The target is a STAS domain-containing protein from Paenibacillaceae, possibly just one domain of it: MSQHPYTIEVDQVIKTVHMAVNGVFSQEEYDSFVKDYIAKTSSIQASNFTLRVDCTQMALLGPGEVEKLKGSFARYKETGFAKIIFVISLQQTIIKMQLGRVAREAGLNNVDIVVQ

The starting binder is a nanobody (VHH): AVQLQASGGGFVQPGGSLRLSCAASGFTSDDFYIGWFRQAPGKEREFVSYIYWSGGGTYYEDSVKGRFTISRDNSKNTVYLQMNSLRAEDTATYYCAALLVGRSLRRRGQYWGQGTQVTVSS

Co-folded model of the target and the binder:
Amino acid sequence: MSQHPYTIEVDQVIKTVHMAVNGVFSQEEYDSFVKDYIAKTSSIQASNFTLRVDCTQMALLGPGEVEKLKGSFARYKETGFAKIIFVISLQQTIIKMQLGRVAREAGLNNVDIVVQ
Amino acid sequence: AVQLQASGGGFVQPGGSLRLSCAASGFTSDDFYIGWFRQAPGKEREFVSYIYWSGGGTYYEDSVKGRFTISRDNSKNTVYLQMNSLRAEDTATYYCAALLVGRSLRRRGQYWGQGTQVTVSS
């Protein structure tokens, strides 16, 4: 698994933005992620779309990475998806708490955190 | 080798208090979370509270907020869980655990101590 730090793929047929987050981002990877996210979401009517984020390969975040996560969640809120789904593994109990807390702090609604 | 040793469990009446201790040694960095999980008989292990070792960020499961306080004594490399207003549902084996930042939460990113029993009953 030679992992790109993220993927973002727009599926117009099922109205879903498929995102995966792998490991933890460097600053350059974070900047690339933000740029790619904006480019791909600016061409859709996000209110008709679900954002599905596969977090199953996400690393445990330290406090600095959690602050960057707040920025991303604020961006998801401003984009206006109909629904947001975060996918985690059963073992990711701390990441579940990080995602839940940051979603509440960002005022991000219509969020489900699901285990796969 | 990383070692976590939990202590301070016991028997207490509802409304009582206990203080758990976790002595930590063998870490080569300070970039980890350390804290407490608990498991009641027949139930899955659940998160209780954790603290970021070097920076003091604290986190609590909703059911224990306002009753439990996690803290760290830097001079003793020890994490404490002060448990107040204890209830029967807090009865469990409590485990101290450390979780490394930057690792997926697979086996190699986690270290677990032996459990200490907390029993809340009249």
């Amino acid at each position: 698994m030679s992992q790109h730090p993220y993927t973002i793929e727009v599926d117009q047929v099922i109205k879903t933005v498929h995102m995966a987050v792998n490991g933890v981002f460097s600053q350059e990877e974070y900047d690339s992620f933000v740029k790619d996210y904006i480019a791909k979401t600016s061409s859709i009517q996000a209110s008709n779309f679900t954002l599905r984020v596969d977090c199953t390969q996400m690393a445990l975040l330290g406090p600095g990475e959690v602050e960057k996560l707040k920025g991303s969640f604020a961006r998801y809120k401003e984009t206006g998806f109909a629904k947001i789904i975060f996918v985690i593994s059963l073992q990711q109990t701390i990441i579940k708490m990080q995602l839940g807390r940051v979603a509440r702090e960002a005022g991000l609604n219509n969020v489900d955190i699901v285990v796969q | 080798a990383v070692q976590l040793q939990a202590s301070g469990g016991g028997f207490v009446q509802p409304g009582g208090s206990l203080r758990l201790s976790c002595a930590a040694s063998g870490f080569t960095s300070d970039d980890f979370y350390i804290g407490w999980f608990r498991q009641a008989p027949g139930k899955e292990r659940e998160f209780v509270s954790y603290i970021y070792w070097s920076g003091g960020g604290t986190y609590y499961e909703d059911s224990v907020k306002g009753r439990f306080t996690i803290s760290r004594d830097n001079s003793k490399n020890t994490v404490y869980l002060q448990m107040n207003s204890l209830r029967a549902e807090d009865t469990a084996t409590y485990y101290c655990a450390a979780l490394l930042v930057g690792r997926s939460l697979r086996r190699r990113g986690q270290y677990w101590g032996q459990g200490t029993q907390v029993t809340v009953s009249s």

Numbering runs sequentially along each chain, not by an antibody scheme. The site has two main parts on the target: the loop Leu60–Gly62, leading into Pro63, and a helix bearing Ile94, Met97 and Arg101. Binder Gly102 and Arg103, in CDR3, form backbone-to-backbone hydrogen bonds with target Leu60, while binder Tyr33, Tyr52, Val101 and Leu105 pack around that stretch. Binder Phe37, Phe47, Tyr50, Tyr59 and Leu99 lie against the helix.

Every structure and outcome here is a computed view of the interface, not a measurement. Each mutant is built on the best design so far, called the reference, and compared with it.

The first mutant combines L99A, S104R and R108N in CDR3. Leu99 packs against target Ile94, Ser104 grazes target Met58 and Ala59, and Arg108 has no lasting contact. The mutant is predicted to bind more tightly and becomes the reference. Arg104 lies along target Gln57 and hydrogen-bonds to its backbone, Ala99 only brushes target Leu60 and Ile94, and Asn108 stays free. Binder Phe47 loses target Ile94. The longer reach of arginine may explain the gain, but the three mutations are not separated.

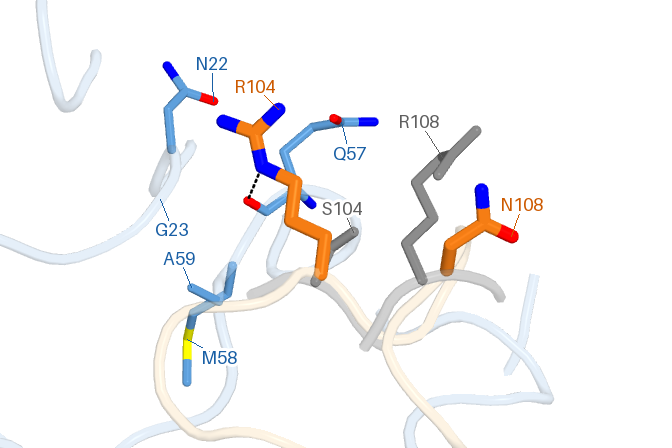
S104R and R108N near target Gln57, Met58 and Ala59, with old side chains gray, new ones orange and target residues blue. Only one of the repeated predictions is pictured each time, with dashes for its possible hydrogen bonds; only those that persist from model to model count as bonds in the text.

Y33L replaces a CDR1 tyrosine that packs against target Leu60 and Ile94 and hydrogen-bonds to target Gln98 and the Leu61 backbone. Predicted binding is weaker. Leucine keeps the packing but has no hydroxyl for those bonds. Binder Tyr52 takes over the bond to target Leu61, while binder Val101 loses target Leu61 and Gly62. Hydrophobic contact alone seems insufficient at position 33.

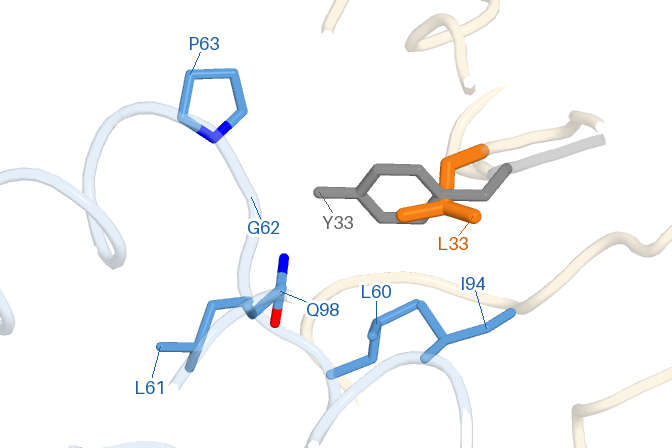
Y33L among target Leu60, Leu61, Ile94 and Gln98.

Next come Y50R and R103I. Tyr50, in CDR2, rests on target Ile94, and Arg103 pairs its backbone with that of target Leu60. This mutant is predicted to bind far more weakly and cannot be placed reliably on the target. A charge beside a hydrophobic patch could be costly, as could a branched side chain in the paired CDR3 segment.

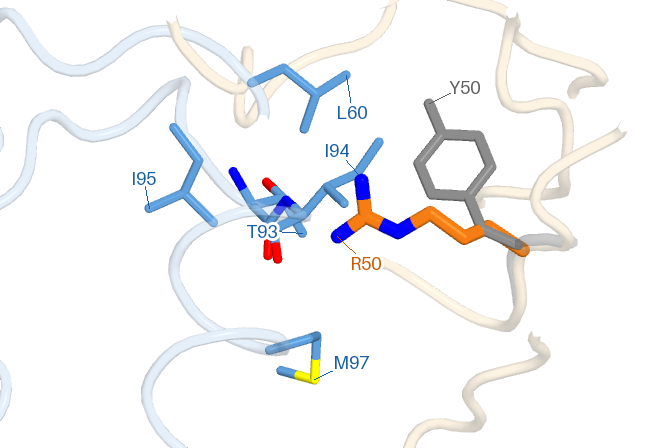
Y50R, laid onto the reference pose, near target Thr93, Ile94 and Met97.

L105F and R106E alter a leucine that packs against target Leu60 and an arginine that skims target Thr56, Gln57 and Gln91. Predicted binding is about the same, so the reference stays. Phe105 only grazes target Ala59, and Glu106 has no steady partner. Binder Phe37 replaces Tyr50 against target Ile94, and binder Gln110 bonds to the backbone of target Gln91, so gains may offset losses.

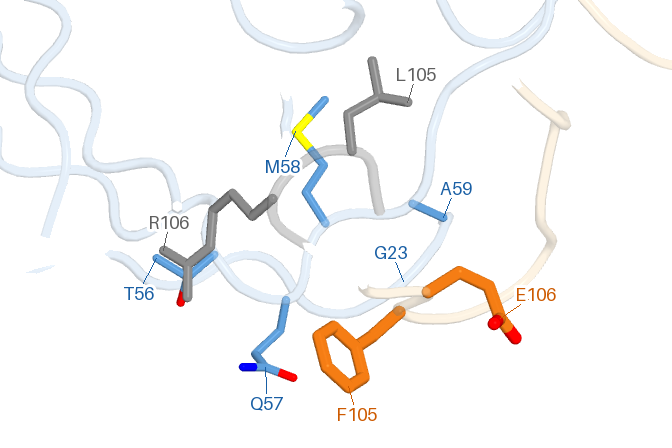
L105F and R106E near target Thr56, Gln57 and Ala59, with the reference laid onto the new pose.

R107T changes a CDR3 arginine whose only contact is a light one with target Gln57. The prediction is for much weaker binding, with no dependable pose. So slight a contact does not explain this; an effect on the shape of CDR3 is one possibility.

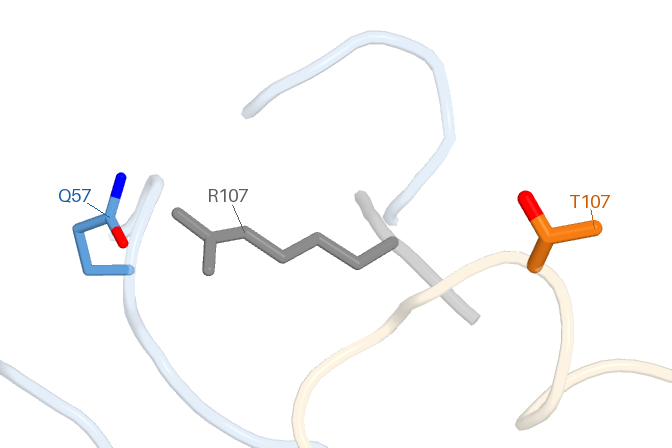
R107T, laid onto the reference pose, near target Gln57.

Y52S, R104N and R106T are made together. Tyr52 lies against target Pro63, Arg104 holds target Gln57, and Arg106 lightly touches the same area. The mutant is predicted to bind far more weakly, and its placement is uncertain. Shortening all three side chains may remove support on both sides of the target loop, though no single mutation can be blamed.

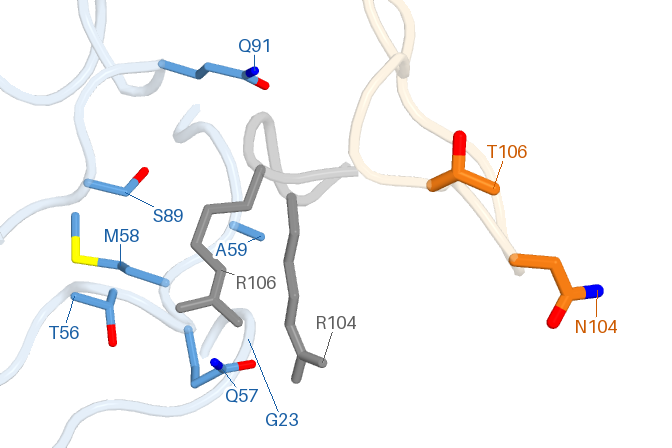
R104N and R106T, laid onto the reference pose, near target Thr56, Gln57 and Gln91.

Y50P and R104A replace the ring on target Ile94 and the arginine bonded to target Gln57. Much weaker binding is predicted, and no clear pose emerges. Proline lacks a backbone NH and may distort the strand around binder position 50, while alanine cannot make the side-chain hydrogen bond of arginine. Either could contribute.

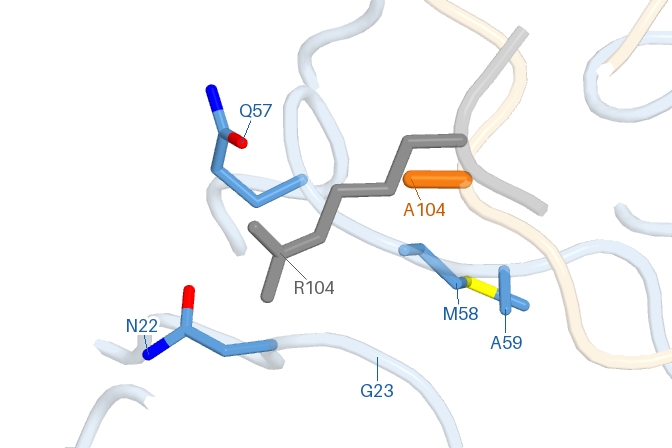
R104A beside target Gln57, Met58 and Ala59.

Y59L is paired with R104F. Tyr59, in CDR2, packs against target Arg101, and binder Arg104 again starts on target Gln57. This pair is expected to bind far more weakly, with no trustworthy pose to inspect. An aromatic ring suits an arginine neighbor in a way leucine does not, and a phenylalanine side chain donates no hydrogen bond, so both losses are plausible causes.

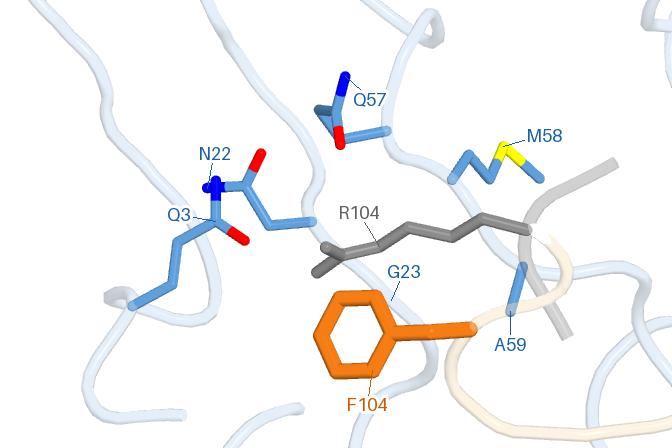
R104F near target Asn22, Gly23 and Gln57.

Y33V returns to the tyrosine that spans target Leu60 and Ile94 and bonds to target Leu61 and Gln98. The mutant is predicted to bind more weakly. Like leucine, valine retains the packing and loses both hydrogen bonds, and binder Val101 again leaves the target loop. New bonds from binder Tyr52 and Arg104 apparently do not compensate. Both substitutions suggest that the reach and hydroxyl of tyrosine help seat the loop.

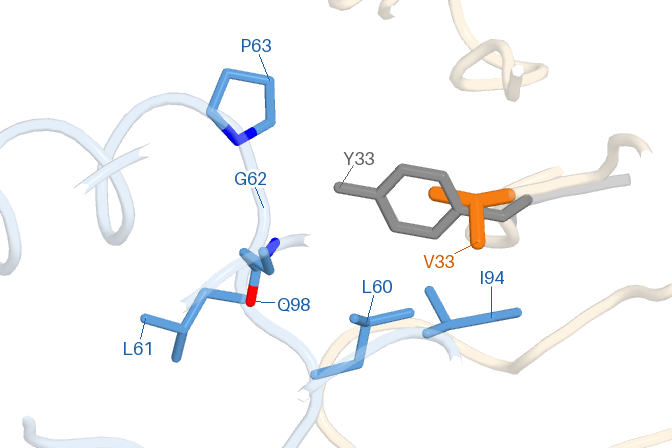
Y33V among target Leu60, Leu61, Ile94 and Gln98.

V101I adds one carbon to the CDR3 valine lying against target Leu61 and Gly62. Predicted binding is far weaker, and the complex has no reliable arrangement. Glycine presents bare backbone, so the valine may sit too close to it to allow any extra bulk.

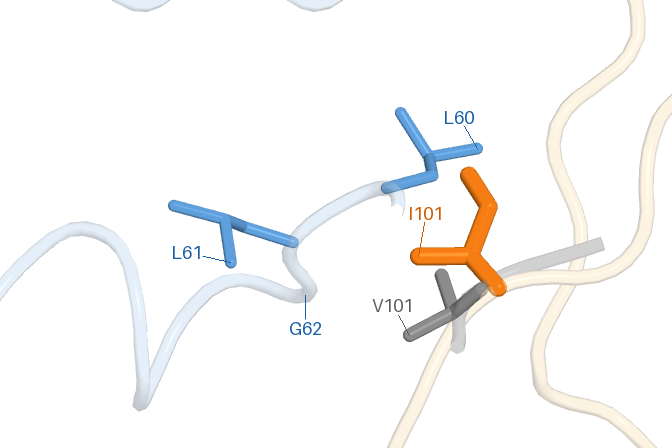
V101I, laid onto the reference pose, beside target Leu60, Leu61 and Gly62.

V101W puts an indole at the same contact with target Leu61 and Gly62. It too is predicted to bind far more weakly, without a settled pose. The large, rigid ring could push the neighboring CDR3 backbone away from target Leu60.

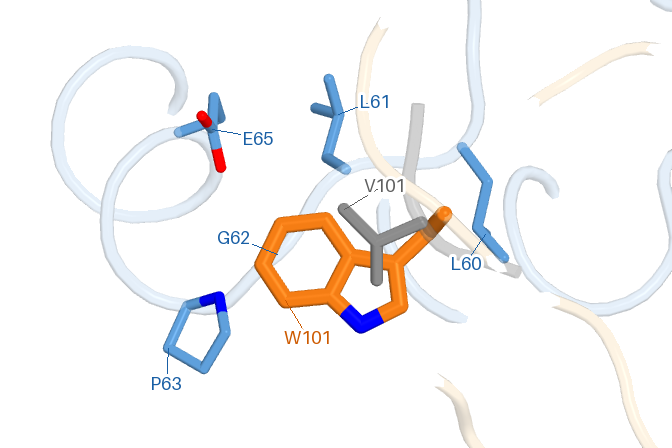
V101W, laid onto the reference pose, near target Leu61, Gly62, Pro63 and Glu65.

With V101M, a flexible, unbranched chain replaces the valine on target Leu61 and Gly62. Again the computed binding is much weaker and the placement unclear. Three larger hydrophobic residues of different shapes now behave alike, which points to a size limit.

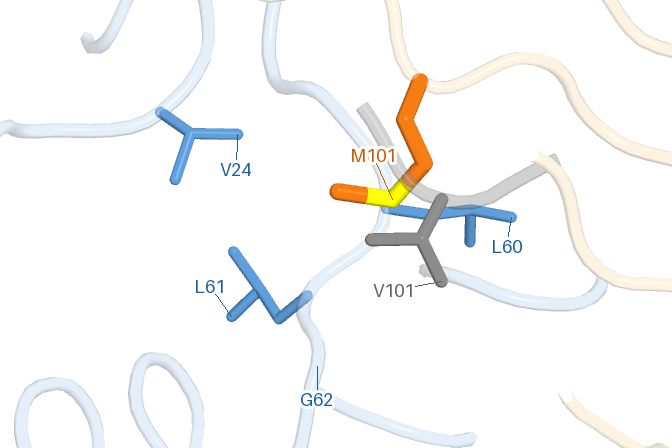
V101M near target Val24, Leu60, Leu61 and Gly62.

L105G removes the CDR3 side chain that packs against target Leu60. The mutant is predicted to bind more tightly and is the new reference. Gly105 makes no steady contact, but the pose shifts. Binder Phe37 meets target Ile94, and binder Arg104 and Gln110 bond to the backbones of target Val24 and Gln91, respectively, while binder Tyr33 loses its bond to target Gln98. Phenylalanine here came with no clear change, so the leucine contact looks dispensable, and glycine may let CDR3 settle more favorably.

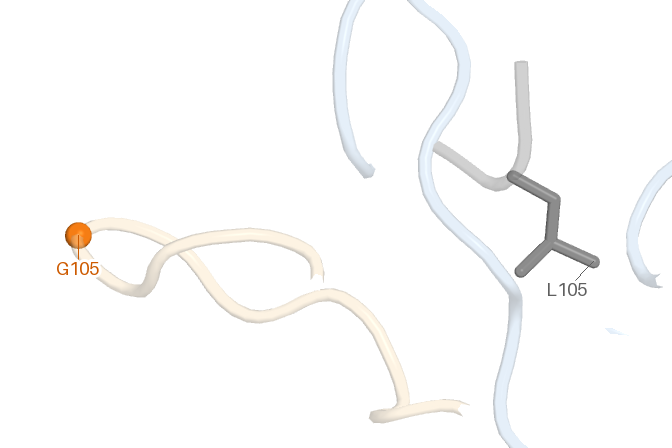
L105G, with the reference laid onto the new pose and no target residue close enough to draw.

G57V adds a side chain at a CDR2 position with no lasting target contact. Tighter binding is predicted, and the mutation is carried forward. Val57 has no steady partner either, so the contacts offer no explanation.

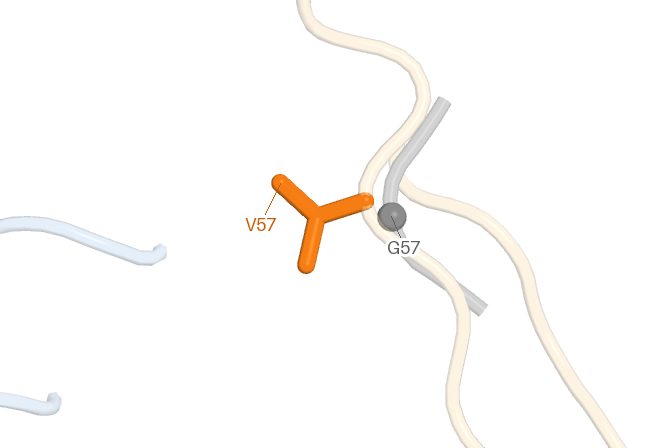
G57V, with no target residue close enough to draw.

Y50M and R104K follow. In the current reference, Tyr50 rests on target Met97 and Arg104 forms a salt bridge with target Glu29. The pair is predicted to bind more tightly, and both mutations are kept. Met50 packs against target Ile94, while Lys104 preserves the salt bridge and bonds to the backbone of target Val24. Unlike the earlier replacements of Tyr50 and Arg104, these retain a sizeable nonpolar side chain and a positive charge, which may be why they fit. Their separate contributions are unknown.

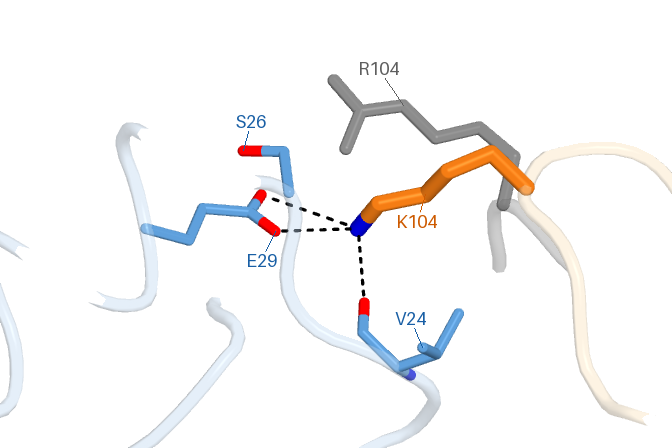
R104K beside target Val24, Ser26 and Glu29.

Y52H, A99K and R103F alter three contacts: Tyr52 on target Pro63, Ala99 on target Ile94, and a salt bridge that Arg103 now makes with target Glu65. This mutant is predicted to bind more weakly. In a shifted pose, His52 still meets target Pro63, Lys99 merely brushes target Leu60 and Gln91, and Phe103 pairs its backbone with target Leu60. Binder Phe37 leaves the helix, although binder Tyr33 and Phe47 gain contacts there. The lost salt bridge and a charge near hydrophobic surface are both plausible costs.

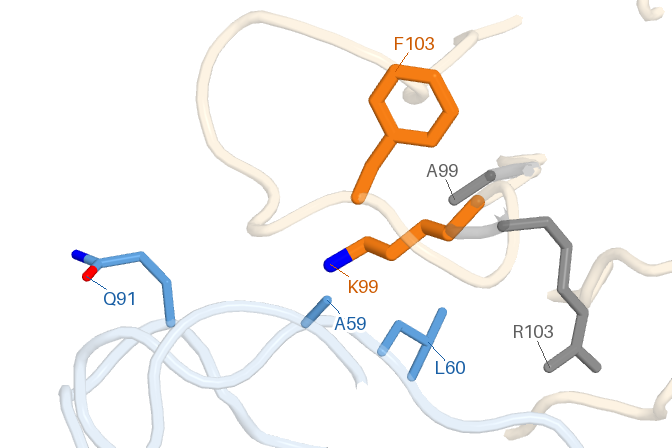
R103F and A99K near target Ala59, Leu60 and Gln91, with the reference laid onto the new pose.

V101N and R103M replace the valine on target Leu61 and Gly62 and the arginine paired with target Glu65. Predicted binding falls sharply, leaving no credible pose. Asparagine brings a polar amide to a close packing contact, and methionine cannot form the salt bridge. Either or both may be responsible.

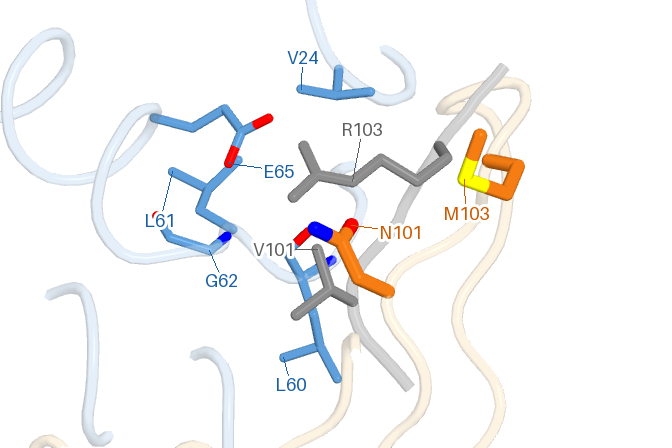
V101N and R103M near target Leu61, Gly62 and Glu65.

A97G and N108S trim two CDR3 residues with faint contacts, Ala97 to target Ile94 and Asn108 to target Ala59. The mutant is predicted to bind more weakly. Neither new residue touches the target consistently. Such small losses explain little, and reduced support for the CDR3 conformation may also matter.

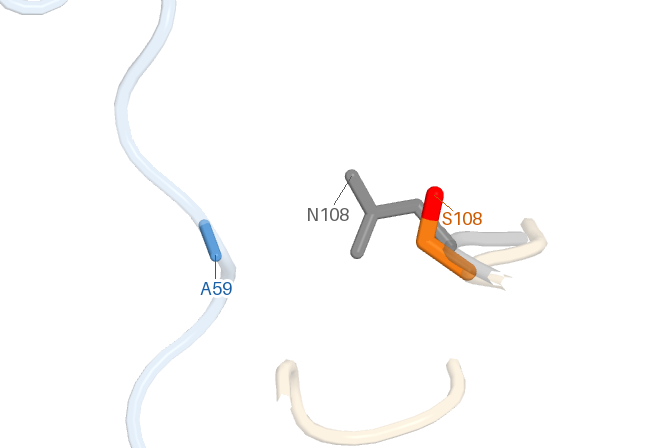
N108S near target Ala59.

Y33F is combined with G102R. Tyr33 packs against target Leu60 and Gly62 and bonds to the backbone of target Leu61, while Gly102 pairs its backbone with target Leu60. The mutant is predicted to bind far more weakly. Phe33 retains only target Leu60, Arg102 trades the backbone bond for a salt bridge with target Glu65, and binder Lys104 loses its bond to target Val24. The new charge pair seems a poor substitute for these bonds to the target backbone, though the two mutations cannot be judged separately.

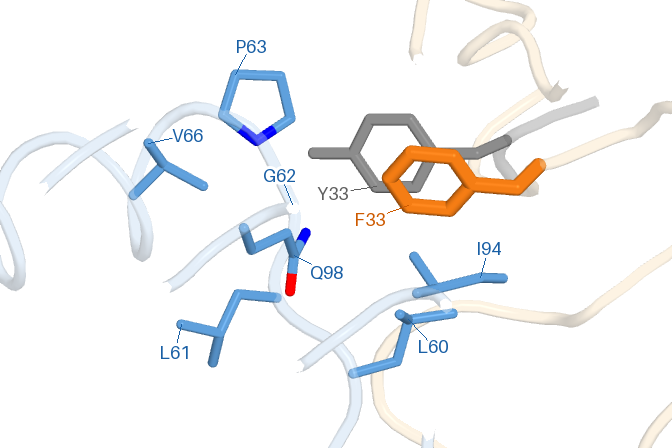
Y33F among target Leu60, Leu61, Gly62 and Ile94.

The best design overall is the reference established by Y50M and R104K. Relative to the start it carries Y50M, G57V, L99A, S104K, L105G and R108N, and it is predicted to bind far more tightly, with a confidently modelled interface.

Its sequence is: AVQLQASGGGFVQPGGSLRLSCAASGFTSDDFYIGWFRQAPGKEREFVSMIYWSGGVTYYEDSVKGRFTISRDNSKNTVYLQMNSLRAEDTATYYCAAALVGRKGRRNGQYWGQGTQVTVSS

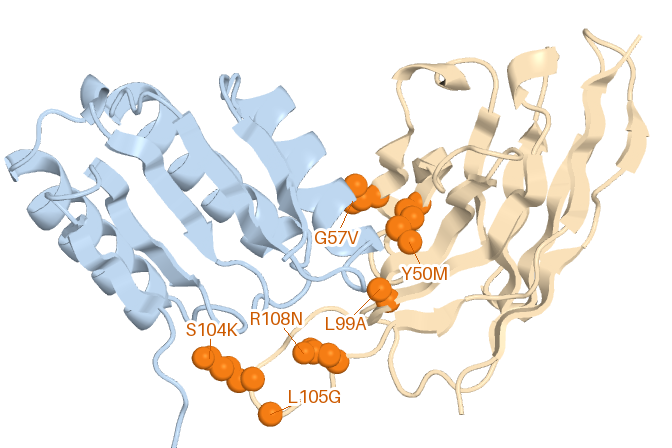
The whole final complex, with the target pale blue, the binder pale orange and side chains that differ from the start shown as orange spheres.

The predictions favor a binder that grips the backbone of the target's Leu60–Gly62 loop. On the binder, that means tyrosine at 33 for packing and hydrogen bonding, a compact valine at 101, and glycine at 102 for backbone pairing, with Tyr52 against target Pro63. Positive side chains suit the adjoining acidic residues: binder Arg103 meets target Glu65, and binder Lys104 reaches target Glu29 and the Val24 backbone.

Against the target helix, they favor a largely nonpolar face. Binder Phe37, Phe47, Met50, Ala99 and Trp112 cover target Thr93, Ile94 and Met97. At the edges, binder Tyr59 and the backbone of Tyr60 engage target Arg101, and binder Gln110 bonds to the backbone of target Gln91. Binder Val57, Gly105 and Arg107 are also preferred despite little or no direct contact, perhaps through effects on loop shape.

The clearest things to avoid in the binder, each supported by single mutations, are a larger residue at 101, an aliphatic one at 33 and threonine at 107. Less certainly, because they appear only in combinations, the predictions disfavor arginine or proline at 50, lysine at 99, arginine at 102, and loss of the positive charge at 103 or 104.